The starting design was an 83-residue minibinder that rested its first and third helices against a mitochondrial rRNA methyltransferase 2 from Agaricomycetes. All structures and outcomes here are model predictions, not experimental results.

Target sequence: MPFRPTPVVSKGKKSPPSSKQWLSRHFEDPYVRQRLSHPHNYRSRSAFKLLELDDKYTRFLRRPDVRAVVDLGAAPGGWSQVVAAFMGWRDGPEVIGVKEQKKTGFQVESEDDSWGLRQVREGEIPADGSWSTGTTLPEEGGEDRGRGIVVAVDKLRMQPIAGVHSIAMDFLSPEAGALVQEILKAKANSEGKADIILSDMAANTSGNKIRDSQSSLDICEAVWIFASQHLRTAESIGRKRGGVLLLKHFAHPLLQDFRKDFLNPNFQDVLYVKPDASRAESSEGYWLCMGFKGVQA

Starting binder: DDEAEVIAELLKALQKMLAIRRKAFDDPDSFSDREFKRFRRKLRKVLHRFRDYQHSNKEIKRLFKRLKEFRDFLDDQIEARRR

Structure prediction before any mutation:
């Protein structure tokens, strides 16, 4: 490119977009990145799936005892943004499209928003989502002081998010697991384990249906083995449905066997959940696994 | 408990096999023929070491089935590299 070079080497809209080029170009465009960083814009549309799942199914991300969350396959960070906001690292209510008021809006009386919220009573600290009844938010000025931490793990780097520690590693590497434990020990709890592990990972599509199904199973098994090592138990948390794994999968008999063999025995509840944002004909779904028992003999 | 220790060892082996297969799918040249043979040898040792447990517990039986499928995968990789 020798010619008159050109003072600005940034010239050159080169080729028409393909879907891969569109996504890559879209996320690297400064204007798009700026919009995605805005409080009302998440980096990925999958963030809305997580918001929906949390709202419909026990509000598991909003429990006051949630202080350690691991987001596997996190880049570009949409799910990490949702979790960090729930944990108070940004102006969560506005970012999350909160359906209830933030400050002191909570009424213990409105009957638990999920089951298992029993009778707690008036004189005690409410069990879960009612945590804020006596705790008006502190007016300490800074809104960047949340609770706990999110550890985001992906081979790809992602832009920083307040309250999120990113690890640019394959989560299957022993180094990634050790680093996750080290970070959680420093910032969250003495076990160095997560209260919640999230995975929205999918296998790369090869076009071969058998290979794609096997790769999907491999990811699910890998995530579960990671969770078996790094997830806190319900007993350790002190809550029956504590210790949560949210795991993406695609419908297939092999994955149904996986659920029966590895998830059902090790969690109090395993729910199949499908966000409305997913098409009904899509085989995509999630298992919400709650109440981790620990890996038993 | 012996079964708990067997499960833990089988899970470690499975984790390694999952990582190996993921790398091999991402980059067909990620491992040499010698490396695949080494992986197969290690997997065969694990399966042999705990073979008396493979029917004693449903979870162990399932882990054995999965690890045998990975043995077949490794065999296929080695065979494909013979030309």
């Amino acid at each position: 490119m020798p010619f008159r070079p050109t003072p600005v080497v940034s010239k050159g809209k080169k080729s028409p977009p393909s879907s891969k080029q569109w996504l890559s170009r879209h996320f690297e465009d400064p204007y798009v990145r700026q919009r995605l960083s805005h409080p009302h814009n998440y980096r990925s549309r999958s963030a809305f799936k997580l918001l929906e799942l949390d709202d419909k199914y026990t509000r598991f991300l909003r429990r006051p005892d949630v202080r350690a969350v691991v987001d596997l396959g996190a880049a570009p960070g949409g799910w990490s943004q949702v979790v960090a906001a729930f944990m108070g690292w940004r102006d969560g209510p506005e970012v999350i499209g909160v359906k209830e008021q933030k400050k002191t809006g909570f009424q213990v009386e409105s009957e638990d928003d999920s089951w298992g919220l029993r009778q707690v009573r008036e004189g005690e600290i409410p069990a879960d989502g009612s945590w804020s009844t006596g705790t008006t938010l502190p007016e300490e000025g800074g809104e960047d002081r949340g609770r706990g931490i999110v550890v985001a793990v992906d081979k790809l780097r992602m832009q920083p998010i307040a309250g999120v520690h990113s690890i640019a590693m394959d989560f299957l590497s022993p180094e990634a697991g050790a680093l996750v434990q080290e970070i959680l020990k420093a910032k969250a709890n003495s076990e160095g384990k997560a209260d919640i592990i999230l995975s929205d990972m999918a296998a790369n599509t090869s076009g071969n249906k058998i290979r794609d199904s096997q790769s999907s199973l491999d990811i699910c098994e890998a995530v579960w083995i990671f969770a078996s090592q790094h997830l806190r138990t319900a007993e350790s948390i002190g809550r029956k449905r504590g210790g949560v794994l949210l795991l993406k999968h695609f419908a297939h008999p092999l994955l149904q066997d996986f659920r029966k063999d590895f998830l059902n025995p090790n969690f109090q509840d395993v729910l199949y959940v499908k966000p409305d944002a997913s098409r009904a004909e899509s085989s995509e779904g999630y298992w919400l696994c709650m109440g981790f028992k620990g890996v038993q003999a | 408990d012996d079964e708990a220790e067997v499960i833990a060892e089988l899970l470690k082996a499975l984790q390694k096999m999952l990582a190996i297969r993921r790398k091999a799918f991402d980059d067909p040249d990620s491992f040499s023929d010698r490396e695949f043979k080494r992986f197969r040898r290690k997997l065969r040792k694990v399966l042999h070491r705990f073979r008396d447990y493979q029917h004693s517990n449903k979870e162990i039986k399932r882990l054995f089935k999965r690890l045998k499928e990975f043995r077949d995968f490794l065999d296929d990789q080695i065979e494909a590299r013979r030309r």

On helix 1, the binder's Leu11, Leu14 and Gln15 gathered around the target's Ile225, while Arg21, Arg22 and Asp26 formed salt bridges with the target's Asp218, Asp170 and Lys155, respectively. Helix 3 set Leu63 against target Phe262 and brought two arginines to acidic partners. Each step altered the best design so far, called the parent.

Step 1 was D26E + R62Y. Binder Asp26 had paired with target Lys155, and Arg62 with target Asp261. The variant scored far above the start and became the parent. In a shifted pose, Glu26 kept the salt bridge, while Tyr62 hydrogen-bonded to the target's Glu221 and lay against its Asp257, Phe258 and Phe262. An aromatic ring with a polar tip plausibly suits this mix of phenylalanines and acids, though neither change was tested alone.

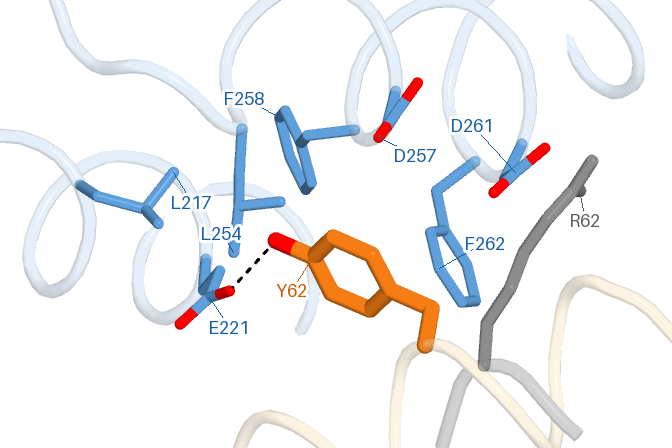
R62Y, with the old side chain gray, the new one orange, and target residues including Glu221, Phe258 and Phe262 blue. In every panel, a dashed line is a polar contact in that particular model; the text follows the consensus of the predictions, so the two can differ.

Step 2, K58L + R66A, replaced a lysine touching target Asp261 and an arginine bridging target Asp218 and Glu221. It was predicted to be strongly deleterious. No reliable pose emerged, but alanine cannot form salt bridges, so leaving those two acids without the arginine is a likely cost.

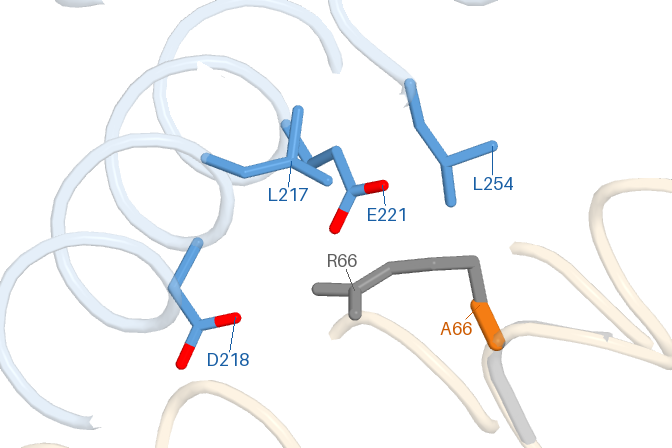
R66A, overlaid on the parent's pose, beside target Leu217, Asp218 and Glu221.

In step 3, F25Y + R66N changed the same arginine along with Phe25, which leaned on target Arg211 and hydrogen-bonded to it through the backbone. This scored far below the parent and could not be placed with confidence. Asparagine is polar but short and uncharged, so it probably could not stand in for arginine.

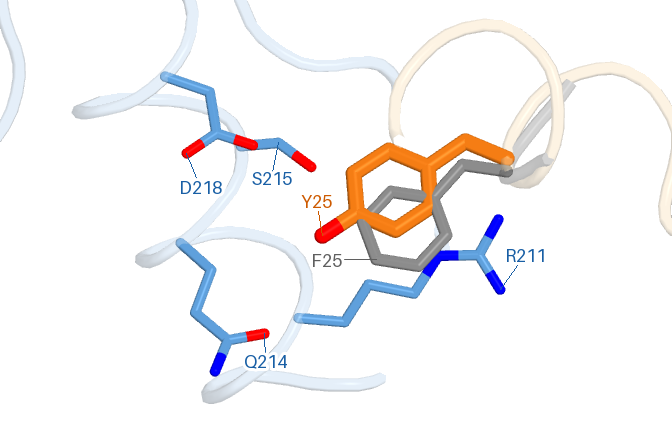
F25Y, overlaid on the parent's pose, near target Arg211 and Gln214.

Step 4 tried R21K + Y62R. Binder Arg21 had touched target Gln214 and paired with Asp218, while Tyr62 sat among the target's phenylalanines and acids. The result fell far below the parent. Lys21 kept the salt bridge and Arg62 returned to target Asp261, but the pose shifted and the contacts gained in step 1 disappeared. Since Glu26 was still present, this points toward the tyrosine as important, although Lys21 may share the blame.

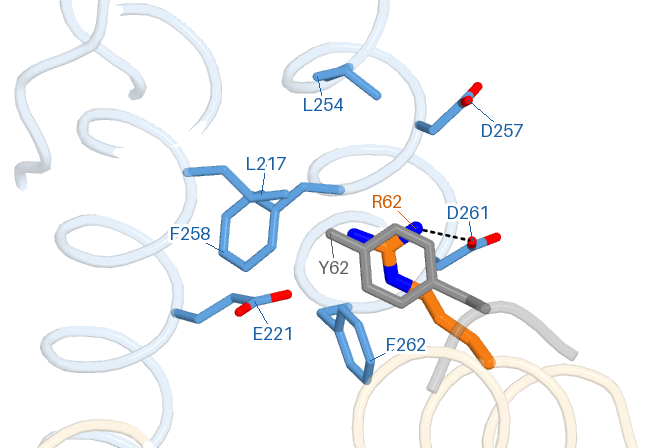
Y62R among target Glu221, Phe258, Asp261 and Phe262.

Step 5, R21Q + Y62R, revisited those two partners of target Asp218 and Glu221. The prediction was strongly deleterious, with no dependable pose. Losing a positive charge as well as the ring may have weakened the hold of both helices.

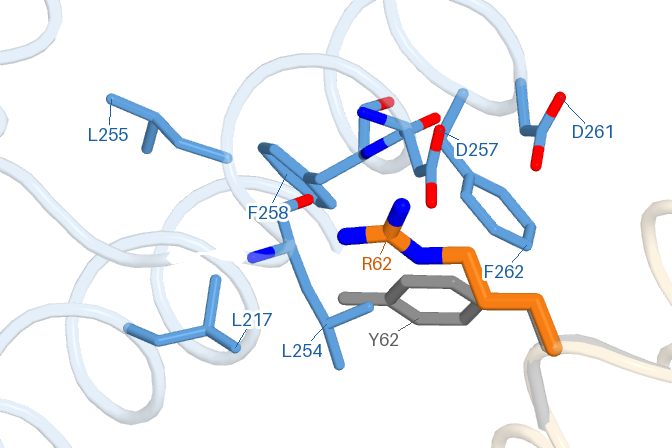
Y62R, overlaid on the parent's pose, near target Asp257, Phe258 and Phe262.

Step 6 combined R21D + R22K + Y62E + R66I, at positions that had engaged the target's Asp170, Asp218 and Glu221. It scored far below the parent, and its placement was uncertain. Two new carboxylates aimed at an acidic surface would be expected to repel it.

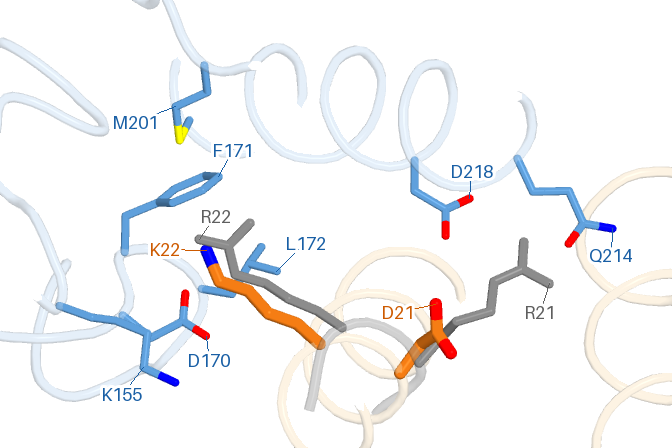
R22K and R21D, overlaid on the parent's pose, near target Asp170 and Asp218.

With K58Y + F70W, step 7 changed a lysine resting on target Asp261 and a phenylalanine that only grazed target Asp218. The pair was predicted to be highly deleterious. There was no trustworthy pose to explain why, though added bulk and lost positive charge are both candidates.

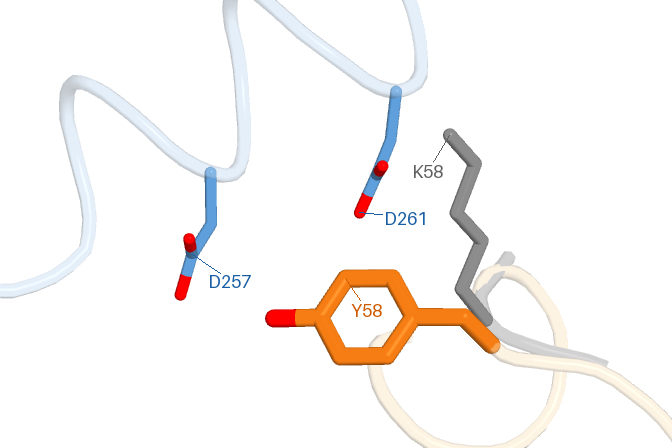
K58Y, overlaid on the parent's pose, beside target Asp257 and Asp261.

Step 8 was A4K + Q15F. Binder Ala4 had no consistent partner, and Gln15 touched target Ile225. The variant scored above the parent, and both changes were carried forward. Lys4 reached target Ala297, and Phe15 spread across target Leu172, Ala222 and Ile225. The binder's Lys16 and Ile20 also gained packing against the target loop carrying Trp115 and Leu117. Better coverage of a hydrophobic patch by the ring seems the likeliest benefit.

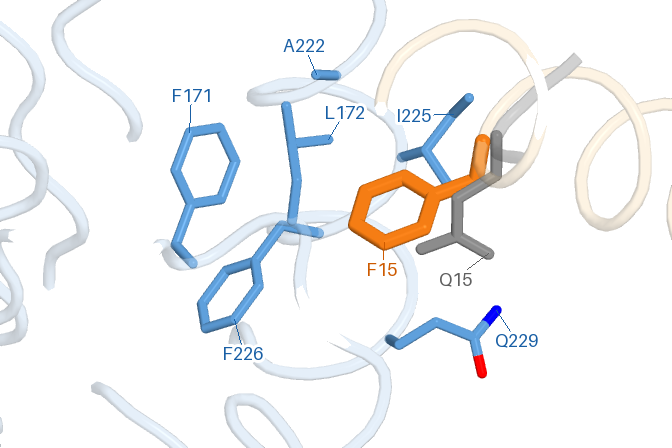
Q15F among target Phe171, Leu172, Ala222 and Ile225.

In step 9, L18M + K42Y altered a leucine lying on target Asp218, Glu221 and Ala222, and a helix 2 lysine touching target Ser114 and Trp115. It came in far below the parent. Met18 kept the leucine's partners, but Tyr42 found no lasting contact, and binder Lys16 and Ile20 lost their packing on the loop. That loosening may account for the drop.

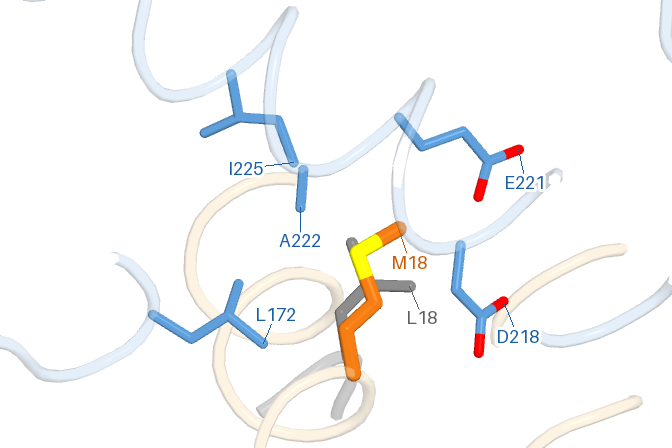
L18M beside target Asp218, Glu221 and Ala222.

Step 10 made L11E + K16M + R38Y + F70H. Leu11 had touched target Ile225, Lys16 had paired with target Asp112, Arg38 had hydrogen-bonded to the backbone of target Trp115, and Phe70 had skimmed target Asp218. Together the changes were predicted to be strongly deleterious. Glu11 gained a hydrogen bond to target Trp224, but the loop's salt bridge and backbone bond vanished, as did binder Arg21's bridge to target Asp218. These losses, with a charge now against Ile225, probably outweighed the gain.

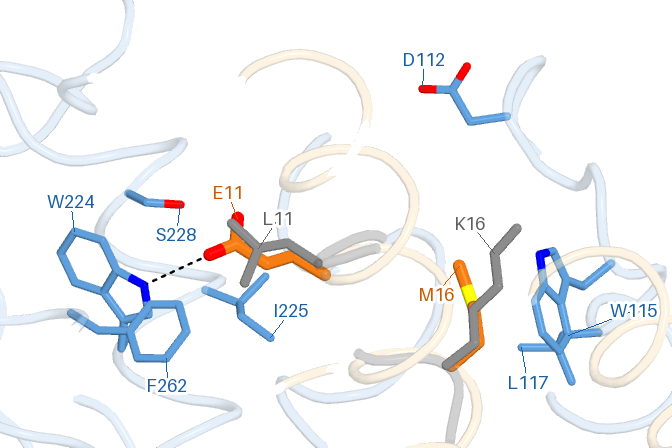
K16M and L11E with target Asp112, Trp115, Trp224 and Ile225.

Step 11, L11F + L63R, exchanged two leucines that contacted target Ile225 and Phe262, respectively. It scored far below the parent and yielded no convincing pose. A rigid ring may have crowded the first site, or a charge may have suited the hydrophobic second site poorly.

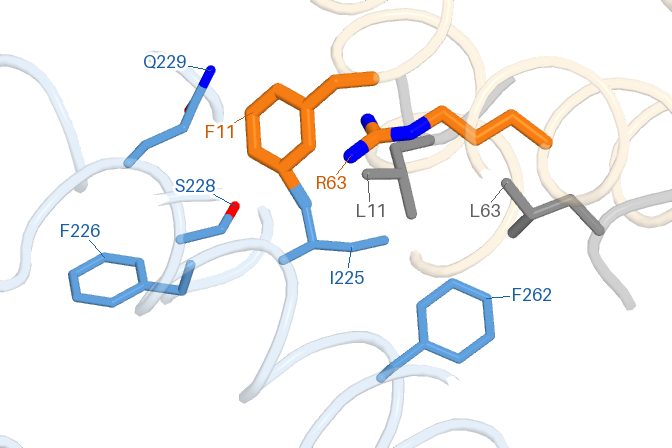
L11F and L63R, overlaid on the parent's pose, near target Ile225 and Phe262.

Step 12 brought R22Q + E59V. Binder Arg22 had paired with target Asp170, and Glu59 had rested on target Phe262. This combination was predicted to be deleterious. Gln22 still touched target Leu172 and Val59 still met Phe262, but the salt bridge was gone, a plausible cause alongside a few packing contacts lost elsewhere.

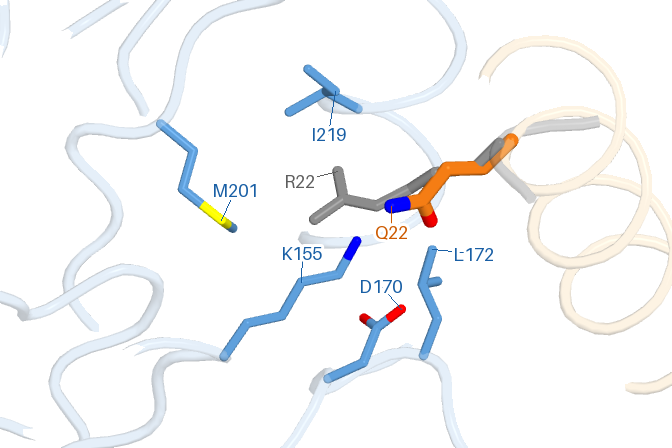
R22Q near target Lys155, Asp170 and Leu172.

In step 13, K16W + L18F replaced the lysine engaging target Asp112, Trp115 and Leu117, and the leucine over target Ala222. The variant scored far below the parent. Trp16 met target Pro174 instead of those loop residues. Phe18 added target Leu172, but binder Leu14 came off target Ile225, suggesting that the larger rings disturbed the seating of helix 1.

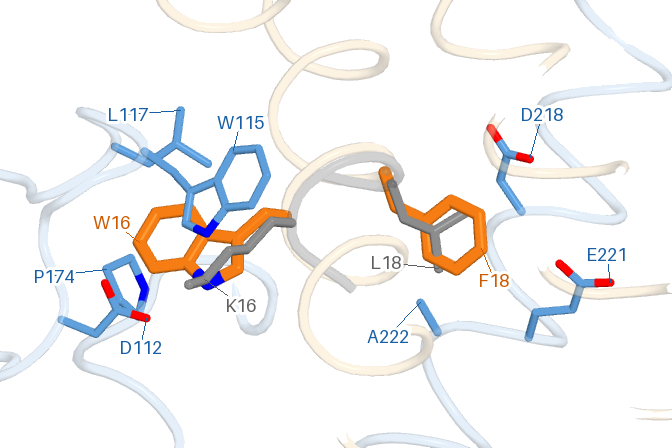
L18F and K16W with target Asp112, Trp115, Pro174 and Ala222.

Step 14 combined L11M + L18I + E59Q + F70H. The leucines had lain along the target helix bearing Ala222 and Ile225, Glu59 had touched target Phe262, and Phe70 had brushed target Asp218. The set was predicted to be beneficial and became the parent. Met11 kept Ile225 and extended to target Phe262 and Val295, while Ile18 added target Leu172. Gln59 met the target's Pro265 and hydrogen-bonded to its Asn266 and the backbone of Gln296. His70 remained marginal, so the other three likely contributed more, though none was isolated.

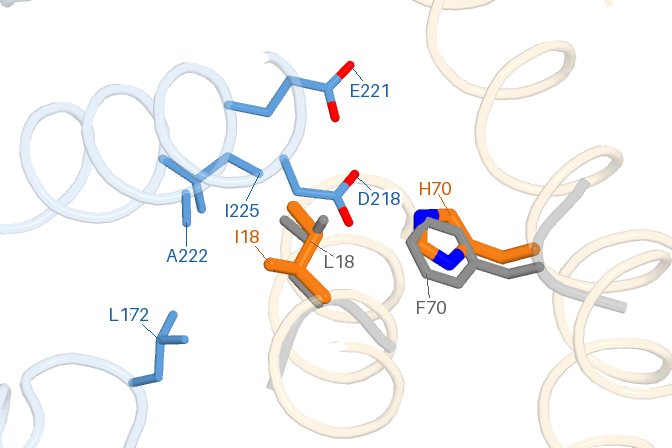
L18I and F70H with target Leu172, Asp218, Glu221 and Ala222.

Step 15 was F15Q + K23R. Binder Phe15 by then covered target Phe171, Leu172, Ala222 and Ile225, whereas Lys23 had no stable partner. The variant scored below the parent. Gln15 retained only Ile225, binder Ile18 lost target Leu172, and Arg23 stayed unengaged. This supports the idea that the ring was the useful change in step 8.

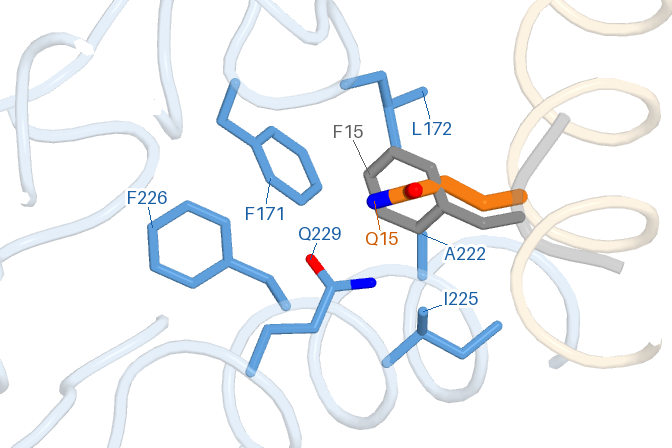
F15Q among target Phe171, Leu172, Ala222 and Ile225.

The best design overall came from step 14. It carried A4K + L11M + Q15F + L18I + D26E + E59Q + R62Y + F70H and scored far above the start, with a confidently predicted interface.

Final binder: DDEKEVIAELMKALFKMIAIRRKAFEDPDSFSDREFKRFRRKLRKVLHRFRDYQHSNKQIKYLFKRLKEHRDFLDDQIEARRR

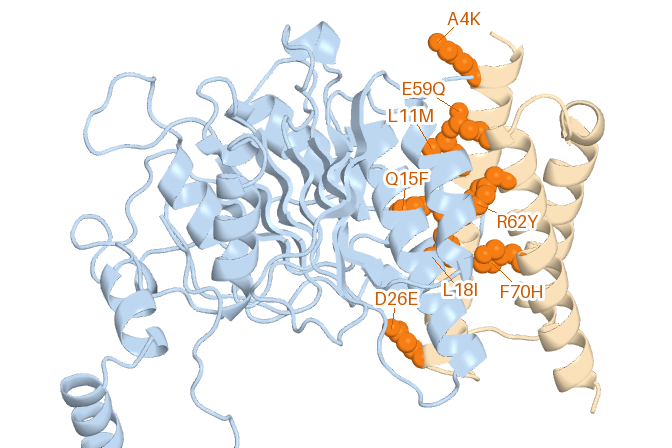
The final complex, with the target pale blue, the binder pale orange and side chains that differ from the start as orange spheres.

For this target, the predictions favored a hydrophobic center bordered by matched charges. The patch around the target's Leu172, Ala222, Ile225 and Phe262 was best served by binder Met11, Leu14, Ile18 and Leu63, with an aromatic ring at 15. Tyrosine at binder position 62 combined packing with a hydrogen bond to target Glu221, and glutamine at 59 supplied hydrogen bonds nearby. Arginines at binder positions 21, 22 and 66 answered the target's Asp218, Asp170 and Glu221, an acid at 26 met its Lys155, and lysines at 16 and 42 lay against its Trp115 loop.

The predictions disfavored designs that neutralized or reversed those arginines, put charges at binder positions 11 or 63, or placed aromatic rings at 11, 16, 18, 42 or 58. Because every step bundled several changes, these preferences are firmer as a pattern than at any single position.